Sequence edits in a minibinder against an unannotated Actinomycetes protein

The target is an unannotated protein, or possibly one domain of it, from an Actinomycetes bacterium.

Target sequence: MQRLAEHAVTSIGSQLDAGAAAFQLFDSWAGNLTVDEYRQHVLPFSTFVFEQLANTHPHARGIHFGLGCDHLLELMQQAGATVIGLDWRTSIADARKRLGADTVIQGNLNPELVLGDVATAITGTDQVLADNAGNPAHIFNLGHGVQPATNPDVLAAIVHHVHERTAQ

Starting binder sequence: HAGILASRSGEGGRSLTVLHPSSNSKTYVAFQVDLDDVEAFKQFVEALIKIARSEADDDDLDLIDAQEAAARAAIERMRQ

Predicted structure:
């Protein structure tokens, strides 16, 4: 863990030096851990990463995201992330009840809806926006990474719809 | 500007995340791609080009055409 944490800090720091505006610590496996296992084995790693980067790059925002991490959200916030990323299985409204009303949330369109037609994707987009209830502390996320089967027209339609529905 | 995120998995993998703002909205849209998945990267780039075209005025279209041509050539090299 310690060597991985140091490599992560160096890699992210180099990307921030090259002009990246923010960073994200993505954890694809931590969701399989209990709260106690995460606290003991992962939280020190995540805390080190966020603390070091807050010291060297204080203006960069840090996002912490993990698949299946609904039970770990409080610990992920404790690690020092300024943005908490949710997968599609956690309600934005419920996450804010647990983490605080002003918590900056990234999330959380169901990825199956991105692989369908535009109308289905837009309906899902509206459901996420409704769950967020117009809170400005929100980064809309497409649920997961882009896949080979993803239709670029659907991605573009989602972006435009989010911007239209949140226009001032 | 669109914000580019430095992204890191706990397993040491590489990904790219783009935050896409709009001139008239405060809500960013984030989407991510595995840099080692060529076909997913193709779809990611095509989406970014489509979004750029939909937001461009007529003065930007030649630049966007050049960027699209360069991106398509790079994707073809990745497939070889």
């Amino acid at each position: 863990m310690q060597r991985l944490a140091e490599h992560a800090v160096t890699s992210i720091g180099s990307q921030l030096d090259a002009g990246a505006a923010a960073f994200q610590l993505f954890d694809s496996w931590a969701g399989n851990l209990t709260v106690d296992e995460y606290r003991q084995h992962v939280l020190p790693f995540s805390t080190f990463v966020f603390e070091q980067l807050a010291n060297t790059h204080p203006h960069a925002r840090g996002i912490h995201f993990g698949l299946g991490c609904d039970h770990l959200l409080e610990l992920m916030q404790q690690a020092g992330a300024t943005v908490i990323g949710l997968d599609w299985r956690t309600s934005i409204a419920d996450a804010r009840k647990r983490l605080g009303a002003d918590t900056v949330i990234q999330g959380n369109l169901n990825p199956e809806l991105v692989l369908g037609d535009v109308a289905t994707a837009i309906t899902g987009t509206d459901q996420v926006l409704a769950d967020n209830a117009g809170n400005p502390a929100h980064i809309f996320n497409l649920g997961h990474g882009v896949q080979p089967a993803t239709n670029p027209d659907v991605l573009a339609a989602i972006v435009h719809h989010v911007h239209e529905r949140t226009a001032q | 500007h669109a914000g580019i995120l430095a992204s890191r998995s706990g397993e040491g993998g590489r990904s790219l995340t783009v935050l896409h703002p709009s001139s008239n909205s405060k809500t960013y849209v984030a989407f991510q791609v595995d840099l080692d998945d060529v076909e997913a990267f193709k779809q990611f780039v095509e989406a970014l080009i489509k979004i750029a075209r939909s937001e461009a005025d007529d003065d930007d279209l030649d630049l966007i055409d050049a960027q699209e041509a360069a991106a398509r050539a790079a994707i073809e090299r990745m497939r070889q």

All structures and effects on binding are computed from a model's assessment of the interface, not measured.

Trial 1 combines L5I, R8F and E55G. Binder L5 rests on target A22 and I63, R8 on target A8 and I12, and E55 grazes H160 and H163. The variant's affinity is estimated to be close to that of the parent sequence, which is retained. F8 adds contacts with target L4, H7, S11 and L25, and I5 with F23 and Q24, but this brings no evident net benefit.

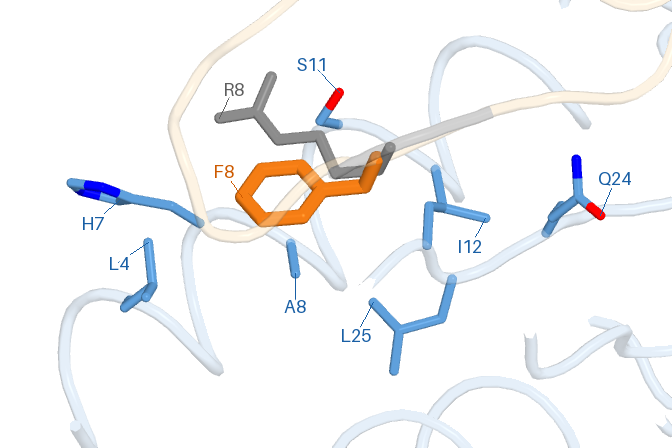
R8F beside target L4, H7, A8, S11, I12 and L25, with the old side chain gray, the new one orange and target residues blue. Each close-up shows one of several predicted models, with close polar atoms joined by dashes; a bond that most other predictions lack is treated as absent in the text.

Trial 2 pairs T27V with Q32E. Binder T27 lies against target V162 and T166, and Q32 hydrogen-bonds to target Q24. Put simply, the binder is predicted to stick about as before, and neither edit is kept. V27 preserves the packing, probably because valine resembles threonine in shape, and the lost bond to Q24 appears dispensable here.

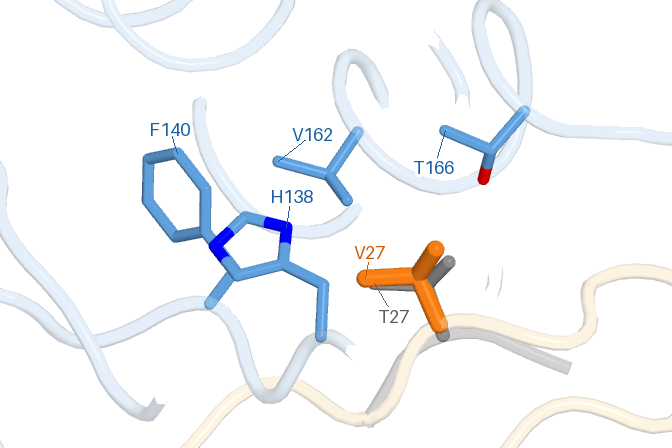
T27V beside target H138, F140, V162 and T166.

Trial 3 introduces H20V, S25Y and D37Y, at loop residues touching target V159, H163 and P148, respectively. Relative to the parent sequence, the edits are predicted to strongly disfavor complex formation. No reliable binding geometry emerges, so the cause cannot be traced, although tyrosine may be too bulky where S25 hydrogen-bonded to target T166.

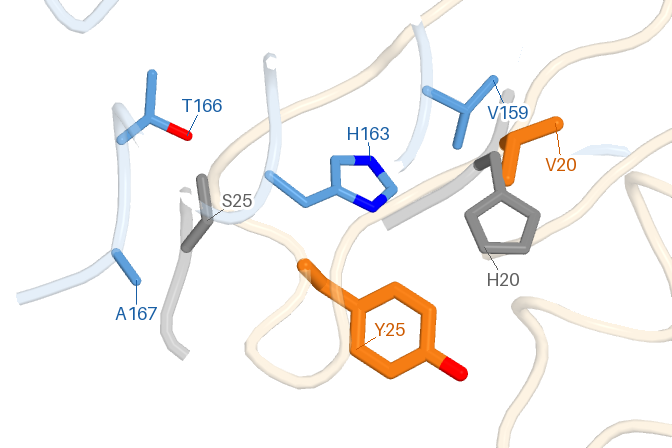
H20V and S25Y with target V159, H163, T166 and A167.

Trial 4 tests A6R and V29E. Both are strand positions, with A6 contacting target I12, Q15 and F23, and V29 contacting target F140, V159 and V162. Affinity is estimated to be far lower than that of the parent sequence. The binder can no longer be placed with confidence. Either edit could be responsible, since each would put a charge against a largely nonpolar surface.

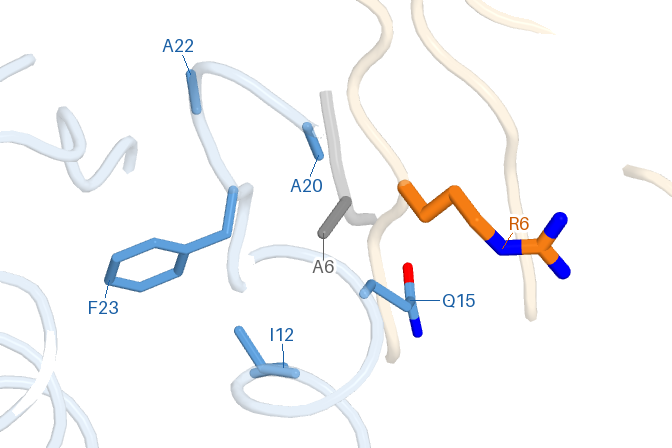
A6R with target I12, Q15, A22 and F23.

Trial 5 combines L5Y, R8L and T27V, at residues that touch target I63, I12 and V162, respectively. In short, the binder is expected to hold about as tightly as before, and the parent sequence stands. Y5 gains a hydrogen bond to target Q106 while L8 and V27 keep the earlier packing, suggesting that these positions tolerate several side chains.

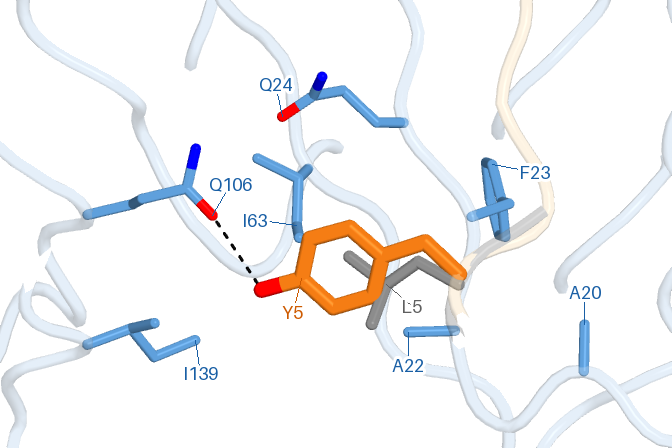
L5Y among target A22, Q24, I63 and Q106.

Trial 6 makes the single edit H20F, at a loop residue that leans on target V159 and bonds through its backbone to H163. The edit is predicted to favor complex formation and enters the parent sequence. F20 keeps both contacts, and binder F31 now reaches target I158, though some contacts elsewhere lapse. A nonpolar ring probably suits V159 better than the polar imidazole does.

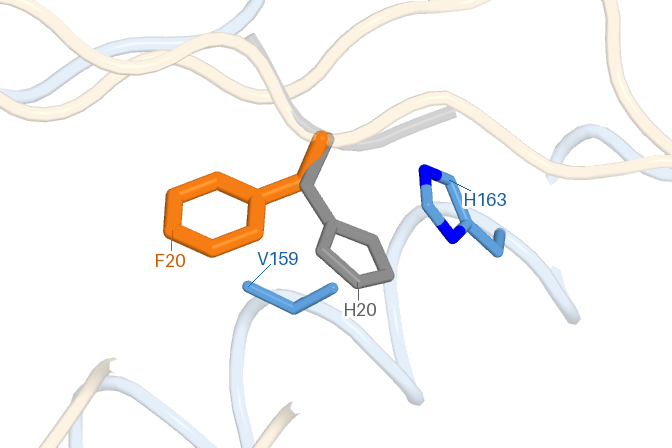
H20F beside target V159 and H163.

Trial 7 pairs R8A with Y28R. Binder R8 now only brushes target F26, and Y28 pairs its backbone with target F140. The variant's affinity is estimated to be higher than that of the parent sequence, and both edits are carried forward. The binder shifts, with A8 meeting target I12 and forming backbone bonds to Q24 and F26, while R28 keeps the F140 pairing. A small residue at position 8 may let the strand settle closer, but neither edit is tested alone.

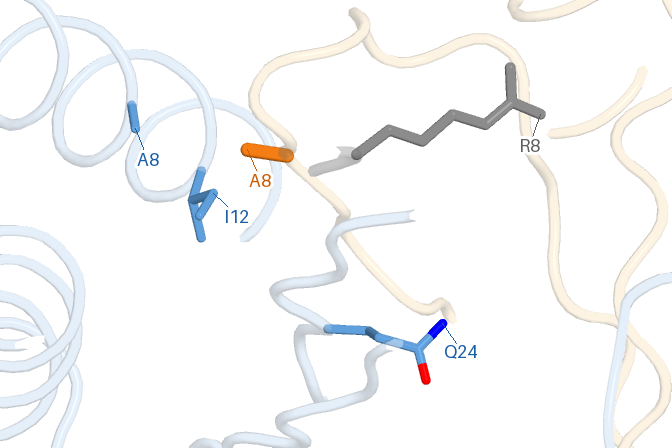
R8A near target A8, I12 and Q24, with the old binder laid onto the new pose.

Trial 8 introduces L5E, S9P and E11A. Binder L5 contacts target A22, while S9 and E11 lie loosely by target F26. Put simply, the binder is predicted to stick far less tightly. It changes position, and neither P9 nor A11 makes a lasting contact. Proline, lacking a backbone NH, may disrupt the strand, and E5 brings a charge to nonpolar A22.

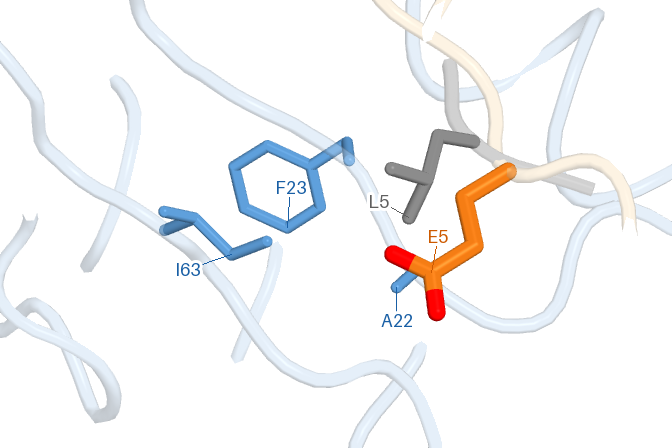
L5E beside target A22, F23 and I63.

Trial 9 tests N24T and T27V. Binder N24 pairs its backbone with target Q168, and T27 sits among target H138, F140, V162 and T166. Relative to the parent sequence, the pair is predicted to disfavor complex formation. Both new residues keep these contacts, so the local interactions do not explain the result. The earlier tolerance of T27V points tentatively to N24T, although the parent sequence has since changed.

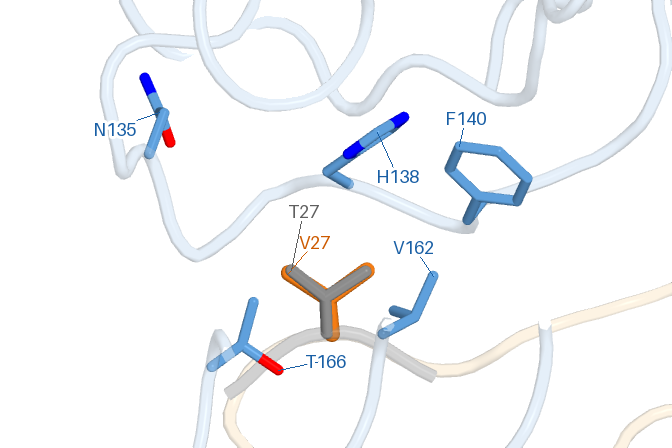
T27V among target N135, H138, F140, V162 and T166.

Trial 10 combines H1F and A8L. Binder H1 skims target A21, and binder A8 rests on target I12. Estimated affinity is lower than that of the parent sequence. F1 finds no stable partner, and L8 adds contact with target A8, but binder L35 and F44 lose target P148 and T150, respectively. This fits a preference for a small residue at position 8 without isolating it.

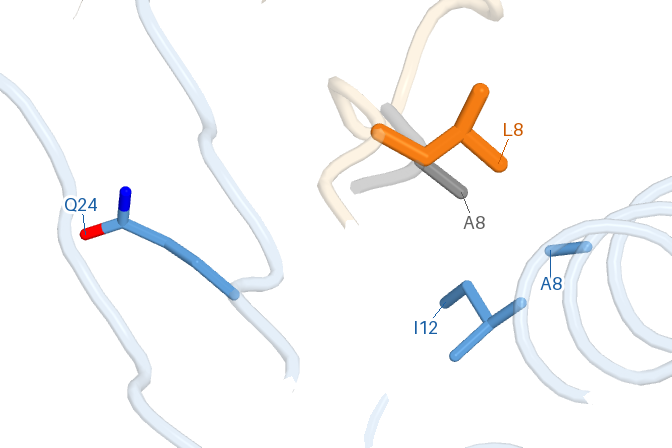
Binder edit A8L beside target A8, I12 and Q24.

Trial 11 makes S9M and P21Q, at residues in marginal contact with target F26 and H163, respectively. In plain terms, the binder is expected to stick less tightly. M9 settles against F26 and Q21 remains peripheral, while binder T27 loses target H138 and F140. That loss may outweigh the added packing.

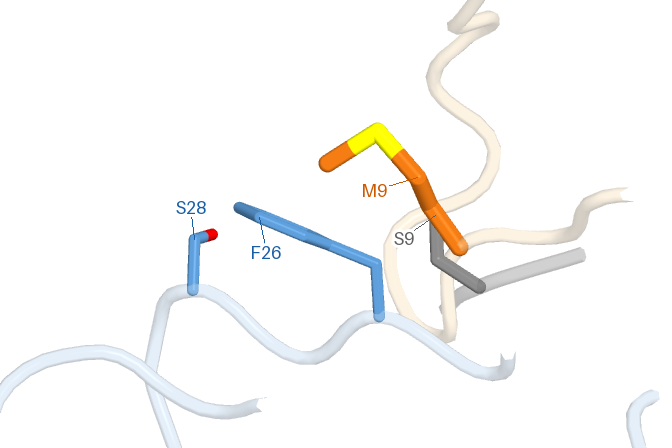
S9M beside target F26 and S28.

Trial 12 tests S7Q alone, at a strand residue whose backbone bonds to target Q15. Compared with the parent sequence, the edit is predicted to disfavor complex formation. Q7 keeps that bond and reaches target Q24, but binder L35 and F44 lose contacts across target P148, T150 and P152. The longer side chain may ease the binder away from that patch.

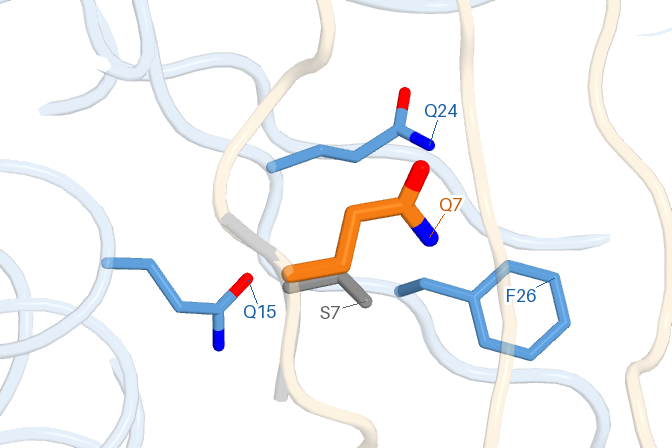
S7Q beside target Q15, Q24 and F26.

Trial 13 combines E11A, T27H and D58P. Binder E11 grazes target F26, D27 and S28, T27 contacts target H138, F140, V162 and T166, and D58, in the second helix, has no consistent target partner. Affinity is estimated to be higher than that of the parent sequence, and all three edits are adopted. H27 hydrogen-bonds to H138, and binder N24 and S25 gain bonds to target E164 and T166, respectively. Better anchoring of this loop is a plausible cause, though A11 and P58 may contribute indirectly.

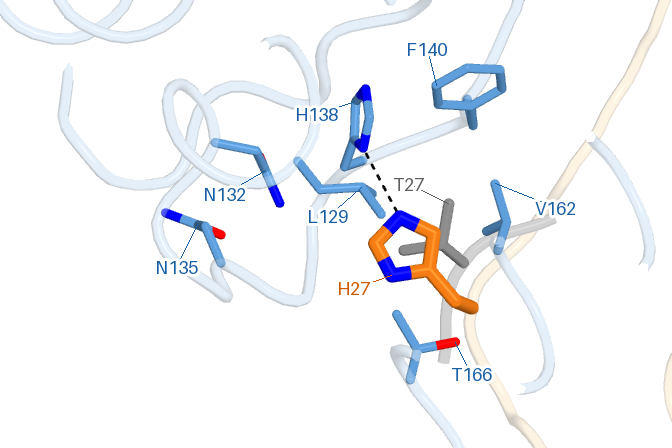
T27H among target N135, H138, F140, V162 and T166.

Trial 14 pairs S22R with A70L. Binder S22 lies against target H163, while A70, in the second helix, makes no regular target contact. Put simply, the binder is predicted to hold much less tightly. R22 forms a salt bridge with target E164, but the binder moves, and N24 loses its bond to E164 and S25 its bond to the T166 backbone. Arginine may compete with N24, or L70 may disturb the binder's fold.

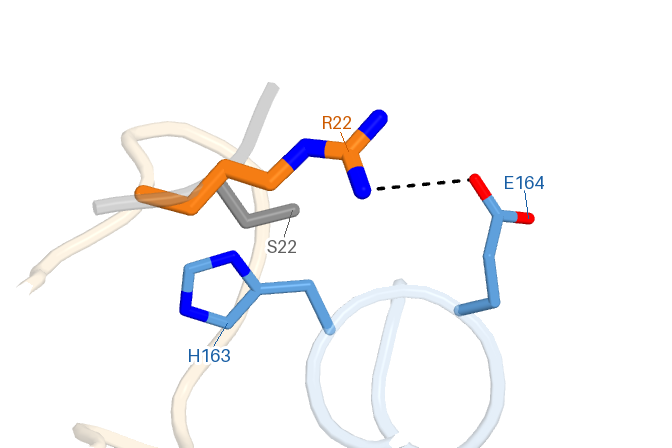
S22R beside target H163 and E164.

Trial 15 applies S7Q to the current parent sequence, in which S7 only brushes target Q15 and Q24. The edit is predicted to leave complex formation essentially unaffected and is not kept. Q7 scarcely reaches Q15. The contrast with trial 12 suggests that this position matters less once it is loosely engaged.

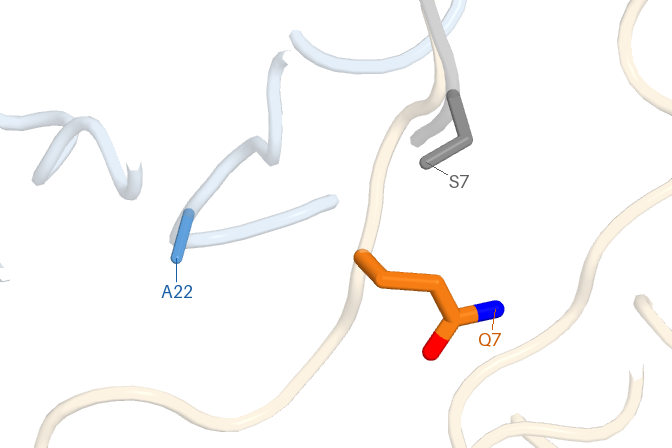
S7Q near target A22, with the old binder laid onto the new pose.

Trial 16 introduces G3D, N24T and S25A. Binder G3 skims target D27 and W29, N24 bonds to target E164 and Q168, and S25 bonds to target T166. The variant's affinity is estimated to be lower than that of the parent sequence. D3 remains peripheral, while T24 and A25 lose those hydrogen bonds, which probably loosens the loop.

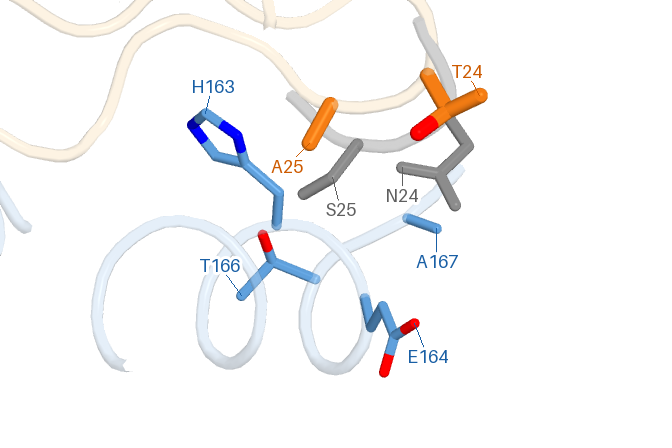
N24T and S25A beside target H163, E164, T166 and A167.

The best design overall comes from trial 13 and carries R8A, E11A, H20F, T27H, Y28R and D58P. Its interface is modelled with confidence, and its predicted binding is far better than that of the starting design.

Final binder sequence: HAGILASASGAGGRSLTVLFPSSNSKHRVAFQVDLDDVEAFKQFVEALIKIARSEADPDDLDLIDAQEAAARAAIERMRQ

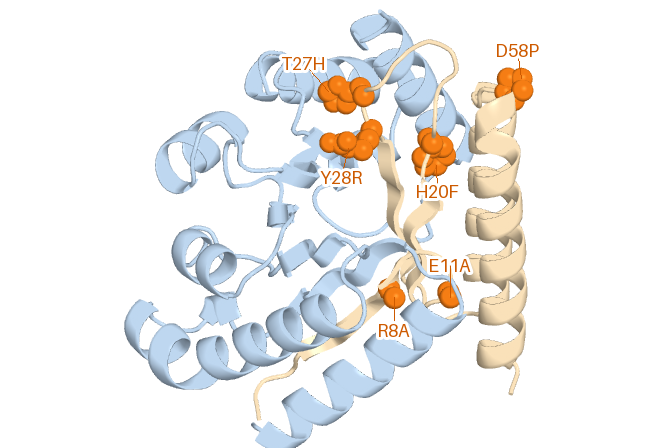
The final complex, with the target pale blue, the binder pale orange and side chains that differ from the start as orange spheres.

Against this target, the predictions favor backbone pairing surrounded by nonpolar packing. Binder R28, A30 and Q32 pair with the target backbone at F140 and V146. Binder F20, V29, F31, L48 and I51 cover the hydrophobic surface around target F140, L142, L155, V159 and V162, while binder L35 and F44 cover the region around target P148. At the polar edge, the predictions favor hydrogen-bonding side chains, with binder N24, S25 and H27 meeting target E164, T166 and H138. Alanine appears preferable at binder position 8, although H20F is the only gain tested in isolation.

Mostly on the evidence of combined edits, the predictions argue against charges at binder positions 5, 6 and 29, proline in the first strand, and replacement of N24 or S25. They also give little reward for a new contact, even a salt bridge, when established contacts are lost alongside it.